The target is a transporter from Burkholderiales, and the sequence here may be just one domain of it.

Target sequence: MSSLPPPSSPPSAPPAHPPAQARNPLHGLTLEAIVTALADYYGWEGLAERIPVRCFSHEPSVGSSLKFLRKTPWAREKVEGLYLFTLRESRRAQGGRSSEQSPR

The starting design is a helical minibinder of 94 residues: MKLKDLIEKYAEKYSGAIAMLGDALAEKNKDKLDEEITLEKLEEFYNQLVDIAENEMVPASEAKKNSKLGKINRKMMKDSKEFFKKIYKELKNQ

Folding the sequences together gives this model.
Amino acid sequence: MSSLPPPSSPPSAPPAHPPAQARNPLHGLTLEAIVTALADYYGWEGLAERIPVRCFSHEPSVGSSLKFLRKTPWAREKVEGLYLFTLRESRRAQGGRSSEQSPR
Amino acid sequence: MKLKDLIEKYAEKYSGAIAMLGDALAEKNKDKLDEEITLEKLEEFYNQLVDIAENEMVPASEAKKNSKLGKINRKMMKDSKEFFKKIYKELKNQ
Repeated sequence: MSSLPPPSSPPSAPPAHPPAQARNPLHGLTLEAIVTALADYYGWEGLAERIPVRCFSHEPSVGSSLKFLRKTPWAREKVEGLYLFTLRESRRAQGGRSSEQSPR
Repeated sequence: MKLKDLIEKYAEKYSGAIAMLGDALAEKNKDKLDEEITLEKLEEFYNQLVDIAENEMVPASEAKKNSKLGKINRKMMKDSKEFFKKIYKELKNQ
């Protein structure tokens, strides 16, 4: 079921727009929401500790981060993965355990 | 030993920032993963890893700071150097 959005994310979905090729600005808008949410959730300092890329530690901003991440697939994959992990962790912290949780 | 084997060993040994360097190196050399590593190529890959760290991750100037990010950088670079030195010795003794 729907998990809570990241605490600092905008509550609304990204603006309605036609999905398009990976090279268009609409794809960057999705990444924009992710970076904004992570920066709000962890702070820039916490984000840099988890994904130590220059754009998160040196004069960090959403804009400069998008420029770097769009050109750097290995880093973008880490950011997207951290976002998904953060959603899952935030659901777990709210006690959303299933009965199938392993005793392990 | 092929580059993909080196990358796999690196990824199995490290996590966090150090593992990210390995992923970055693999991506930048994705068309070379099946190449055999000579001692000369090992040095080139290490230099490329240092370049990634300095230009795309945490610069050397940050490594001097007494901060969490400086600690991450120093550990990342120390462990990477030790890993490559170990591989170098293994290849040299083969």

The site spans helices and loops of the target. It offers nonpolar surfaces at A48, I51, P52, F68, P73 and W74, with charged E49, R54 and K78 among them. All structures and outcomes here are computed, and none is measured. Each round edits the best design so far, called the parent sequence, and is compared with it.

## Round 1: E56->Q/M57->Y/L69->F

In the binder's third helix, E56 and M57 form backbone hydrogen bonds with target R54. E56 also contacts target F68 and W74, M57 lies against target P52 and W74, and binder L69 rests on target A48. How does this variant compare with the parent sequence?

Prediction: It probably falls far short, and no reliable binding pose emerges. Two new aromatic rings may crowd the interface, though no single edit can be blamed.

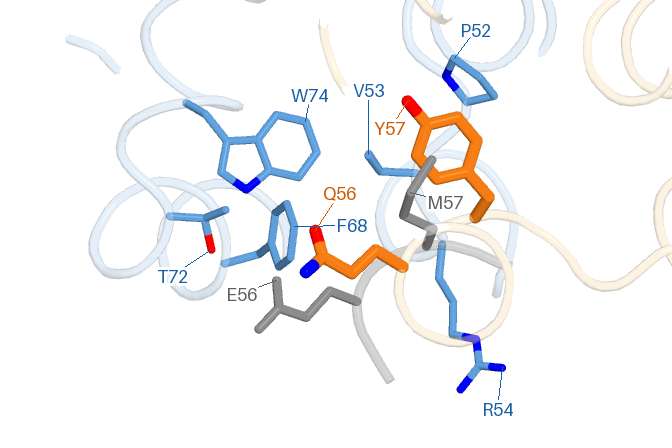
E56->Q/M57->Y near target P52, R54, F68 and W74, with old side chains gray, new ones orange and target residues blue. Here and below, any dashes link polar atoms that lie close in one sampled model; the text goes by what most predictions agree on, which may be fewer bonds.

## Round 2: N55->H

Binder N55, in the third helix, only grazes target R54. Should we worry that histidine will spoil binding?

Prediction: No, it should enhance binding. H55 makes the same faint contact, so the contacts do not explain the gain. This variant becomes the parent sequence.

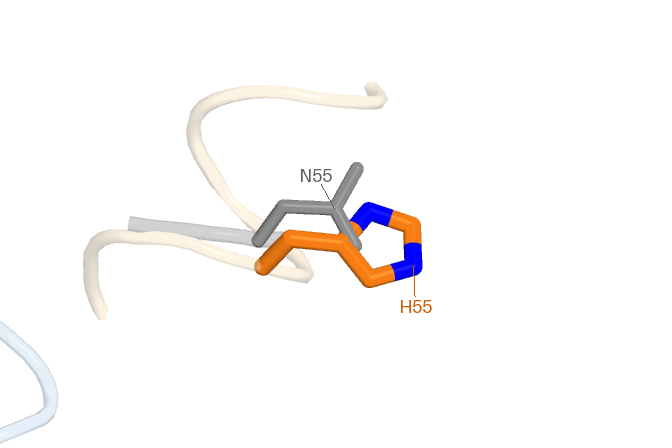
N55->H, with no target residue near enough to draw.

## Round 3: V58->D

Binder V58 sits in a loop, lightly brushing target P52. What does aspartate do to the strength of the complex?

Prediction: It weakens it greatly, leaving no dependable pose. A charge beside the nonpolar proline ring would probably lose water without gaining a partner.

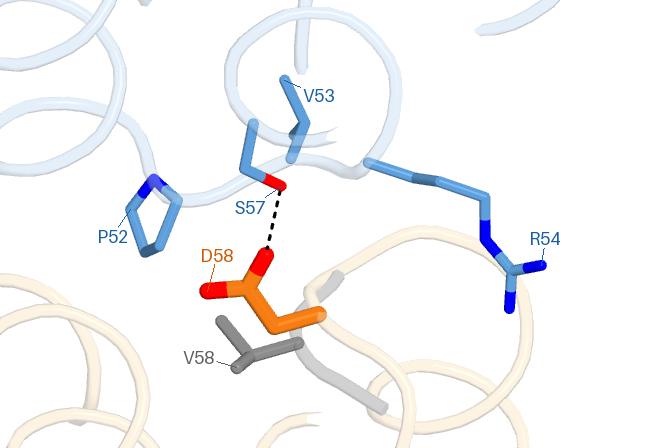
V58->D near target P52, V53, R54 and S57.

## Round 4: L69->N

Binder L69, in the fifth helix, rests on target A48. A colleague thinks asparagine would bind more poorly. Is that so?

Prediction: Yes, much more poorly. N69 leaves target A48 and just grazes S57. Elsewhere, binder M20 and E27 lose contacts with target W74, and binder K68 its packing on target E49. Binder D23 and E56 gain contacts with target K78 and W74, respectively. A short polar side chain seems a poor cover for this patch.

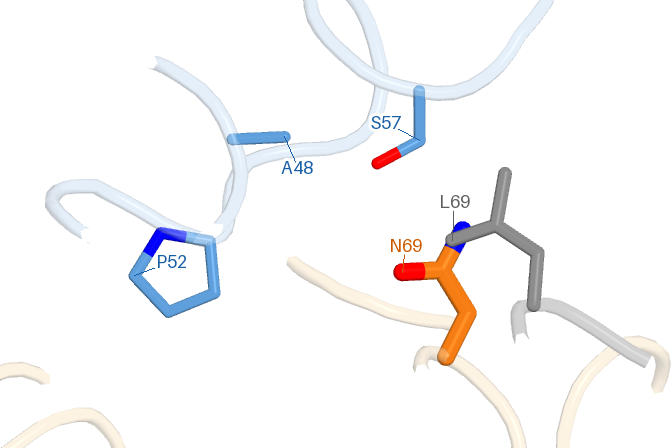
L69->N near target A48, P52 and S57.

## Round 5: L69->A

Suppose the same leucine, lying against target A48, becomes alanine. What happens to binding?

Prediction: It would probably weaken sharply. A69 also only skims target S57, while a hydrogen bond from binder E56 to target W74 appears and one from binder E27 disappears. Since alanine is nonpolar, lost reach is the likelier cause of both results at position 69.

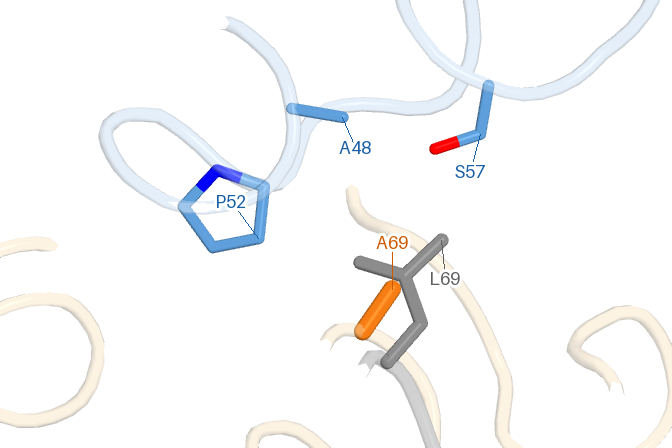
L69->A near target A48, P52 and S57.

## Round 6: L69->M

Now methionine replaces the leucine on target A48. How does it measure up?

Prediction: It probably matches the parent sequence. M69 keeps the contact with target A48 and adds E49, supporting the idea that a long nonpolar side chain suits this spot. With no clear gain, L69 stays.

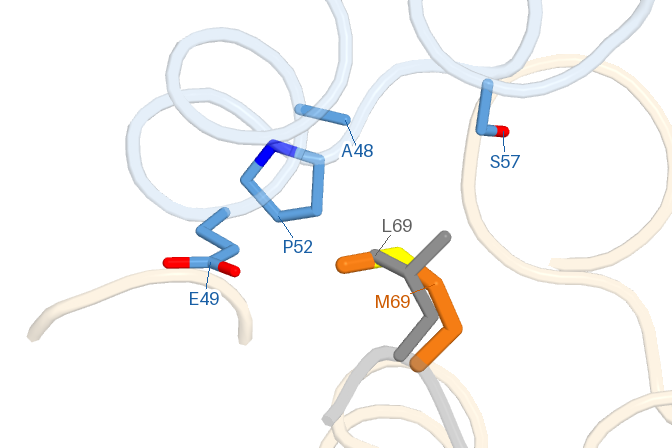
L69->M near target A48, E49, P52 and S57.

## Round 7: Y10->F/F45->Y/H55->N

Binder Y10 and F45, in the first and third helices, have no lasting target contact, and H55 grazes target R54. Is there reason to fear for binding?

Prediction: No, binding seems about the same, as are these positions' contacts. Restoring N55 has no evident cost in this company, so histidine's advantage is either modest or offset by the other edits. The parent sequence keeps H55.

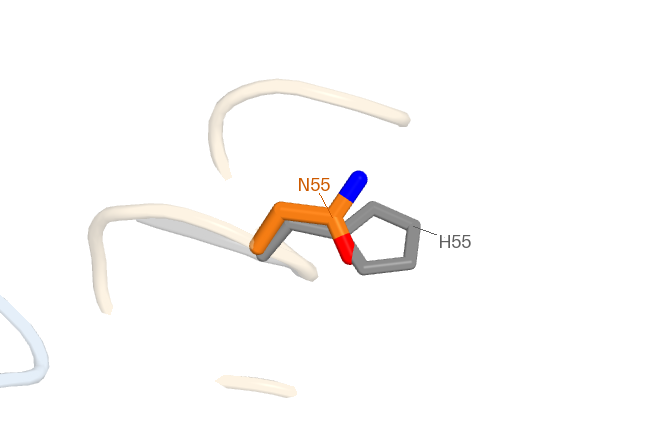
H55->N, with no target residue within drawing range.

## Round 8: E62->S

Binder E62, in the fourth helix, lies against target H58. What does serine do to the complex?

Prediction: It weakens it substantially. S62 has no persistent target contact, and binder M57 loses its backbone hydrogen bond to target R54, although binder L69 gains target E49. Glutamate's reach may steady this edge of the interface.

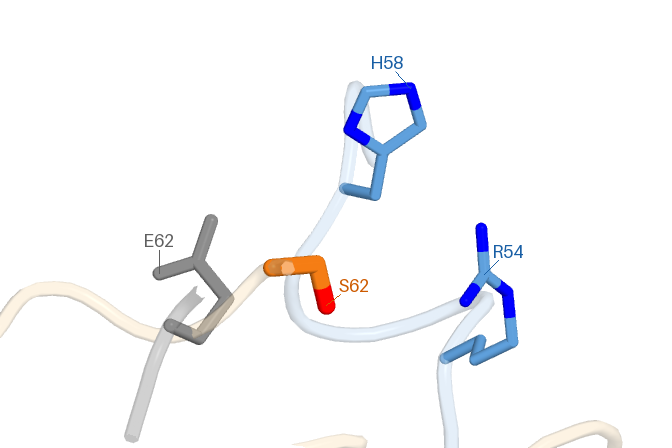
E62->S near target R54 and H58.

## Round 9: A17->M/A24->Q/K68->Q

In the binder's second helix, A17 meets target P52 and A24 meets target W74. Binder K68 forms a salt bridge with target E49. Would a colleague be right to expect poorer binding?

Prediction: Yes, far poorer, with no trustworthy pose. Larger side chains may not fit where the alanines sit, and glutamine cannot form the salt bridge. These possible causes cannot be separated.

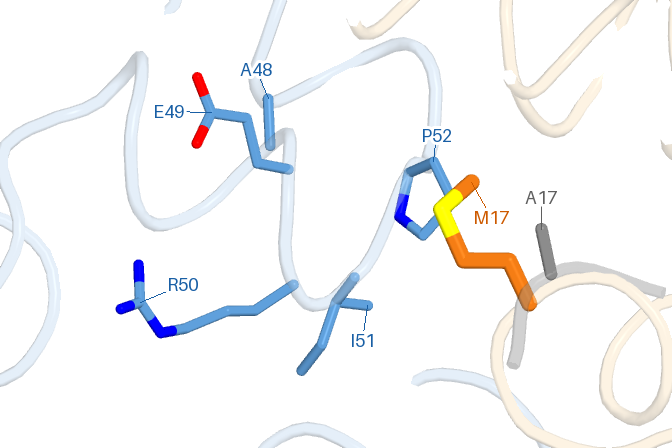
A17->M, overlaid on the parent's pose, near target A48, E49, I51 and P52.

## Round 10: E27->D/M57->A/E62->D

Binder E27 contacts target P73 and hydrogen-bonds to the W74 backbone. Binder M57 spans target P52 and W74, and E62 meets target H58. What if all three are shortened?

Prediction: Binding would likely drop steeply, and no convincing pose is found. Both acidic charges survive, so the combined loss of reach and nonpolar packing is a plausible cause.

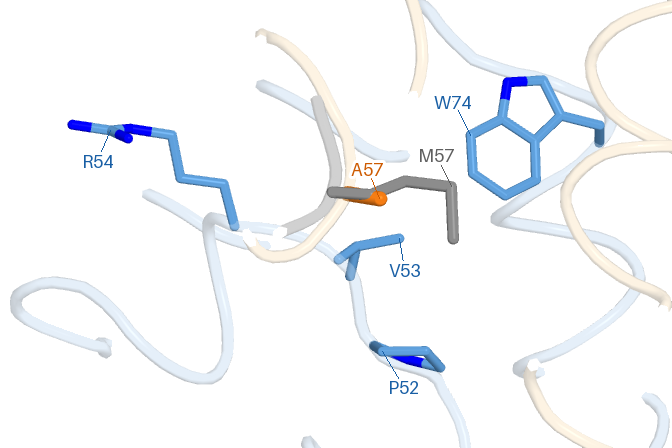
M57->A near target P52, V53, R54 and W74.

## Round 11: M20->V/E56->D/K68->R

Binder M20 lies across target P52, W74 and K78. Binder E56 contacts target R54 and F68, and K68 pairs with target E49. How do these chemically similar replacements compare?

Prediction: They probably perform far worse. R68 keeps the salt bridge, D56 keeps its contacts and adds target W74, and binder D23 gains packing on target K78. However, binder V20 and I72 both lose target P52. Uncovering that proline may contribute, but the edits are not tested separately.

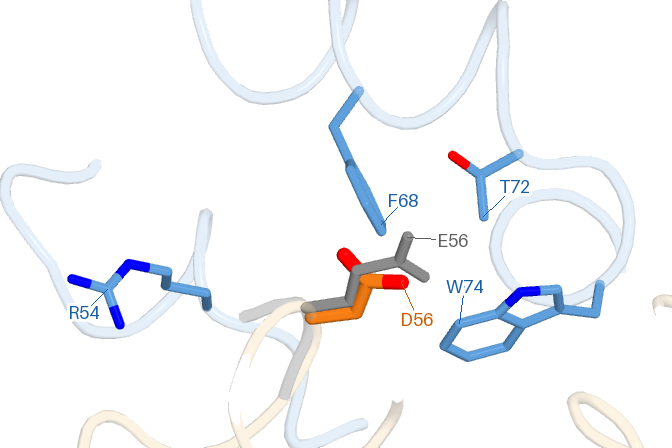
E56->D near target R54, F68, T72 and W74.

## Round 12: E54->R/E56->K/L69->I

Binder E54 brushes target R54, E56 bonds to that arginine's backbone and touches target F68, and L69 covers target A48. Should these edits worry us?

Prediction: Yes, binding should worsen greatly, with no credible pose. Two charge reversals near target R54 could cause repulsion, and isoleucine's different shape may also matter.

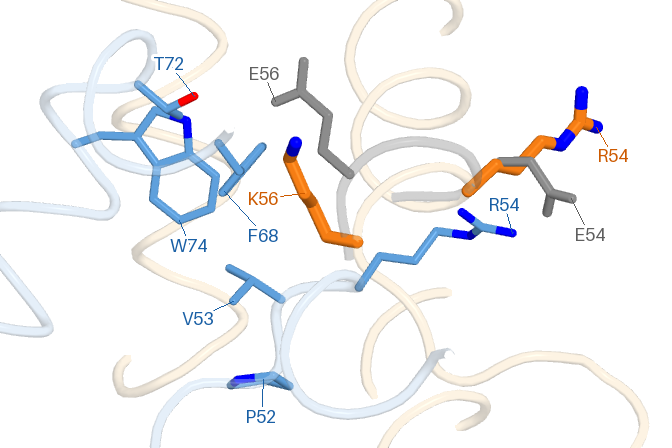
E54->R/E56->K, overlaid on the parent's pose, near target R54, F68 and W74.

## Round 13: D23->Y/E56->F/E62->H

Binder D23 forms a salt bridge with target K78, E56 meets target R54 and F68, and E62 meets target H58. What do three rings do to the complex?

Prediction: They weaken it severely, and its pose becomes uncertain. Removing three acids while adding bulk probably suits this partly basic surface poorly.

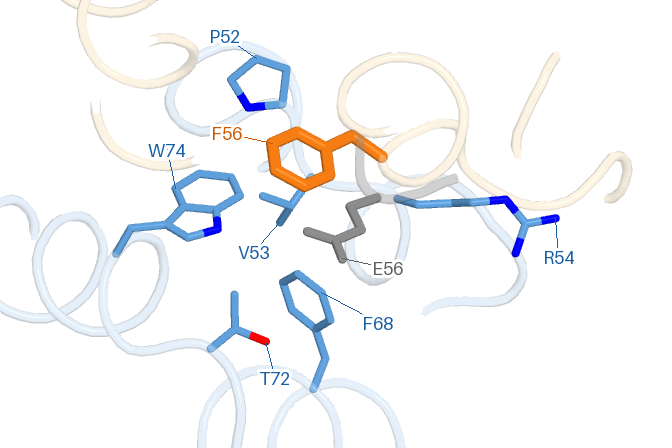
E56->F, overlaid on the parent's pose, near target R54, F68 and W74.

## Round 14: A24->K/E56->D/E62->L

Binder A24 rests on target W74, E56 on target R54 and F68, and E62 on target H58. A colleague expects weaker binding. Do you agree?

Prediction: Your colleague is probably right, by a wide margin, and no reliable pose results. D56 retained a pose in round 11, so suspicion falls more on the bulky K24, the nonpolar L62 or the combination.

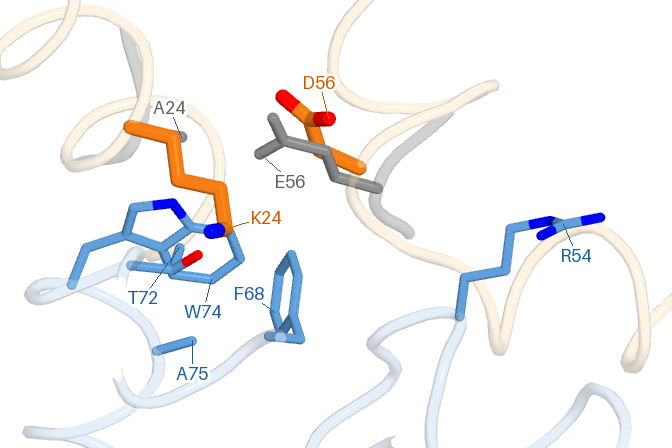
A24->K/E56->D, overlaid on the parent's pose, near target R54, F68, W74 and A75.

## Round 15: I37->L/V58->I/K89->E

Binder I37, in a loop, and K89, in the fifth helix, make no lasting target contact. Binder V58 brushes target P52. Suppose all three change. What happens to binding?

Prediction: It would likely improve. I58 settles against target P52, though binder I72 loses that contact, and L37 and E89 remain off the interface. Isoleucine's extra carbon offers an explanation consistent with round 3, but the credit belongs to the set. All three edits enter the parent sequence.

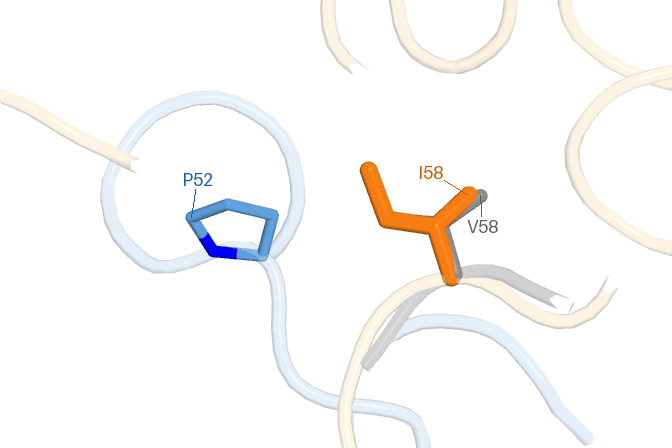
V58->I beside target P52.

## Round 16: A17->G

Binder A17 presses its methyl group against target P52. How does glycine compare?

Prediction: It probably does far worse. G17 scarcely reaches the proline, though binder L69 gains contact with target E49. Losing the methyl likely leaves a gap, and glycine may also loosen the helix.

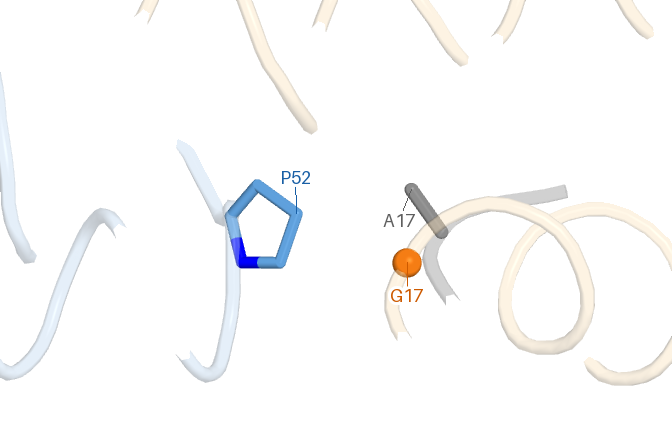
A17->G beside target P52.

## What this target wants

The best design comes from round 15 and carries I37->L/N55->H/V58->I/K89->E. It is predicted to bind far better than the starting design, with a confidently modelled interface.

Final sequence: MKLKDLIEKYAEKYSGAIAMLGDALAEKNKDKLDEELTLEKLEEFYNQLVDIAEHEMIPASEAKKNSKLGKINRKMMKDSKEFFKKIYEELKNQ

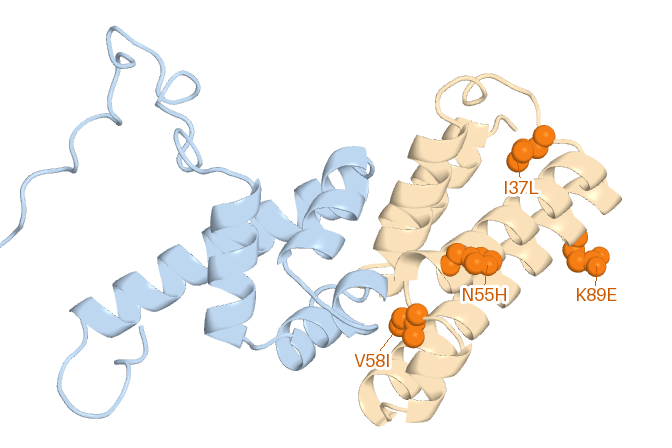
The final complex, with the target pale blue, the binder pale orange and side chains that differ from the start as orange spheres.

The predictions favor close nonpolar packing around target P52 and W74. Binder A17, M20, M57 and I58 surround the proline, while M20, A24, E27 and M57 meet the tryptophan. Small alanines at 17 and 24 and flexible methionines at 20 and 57 appear to fit, though most of that evidence comes from combined edits. Binder position 69 favors leucine or methionine, even though L69 is not among the final model's main contacts.

Around this core, the models retain backbone hydrogen bonds from binder E56 and M57 to target R54, which binder P59 also touches. Binder D23 pairs with target K78, binder K68 with target E49, and binder E62 hydrogen-bonds to target H58.

The single edits argue against glycine at binder position 17, aspartate at 58, serine at 62 and short side chains at 69. Less certainly, the predictions discourage crowding the core or replacing the acidic residues that face the target.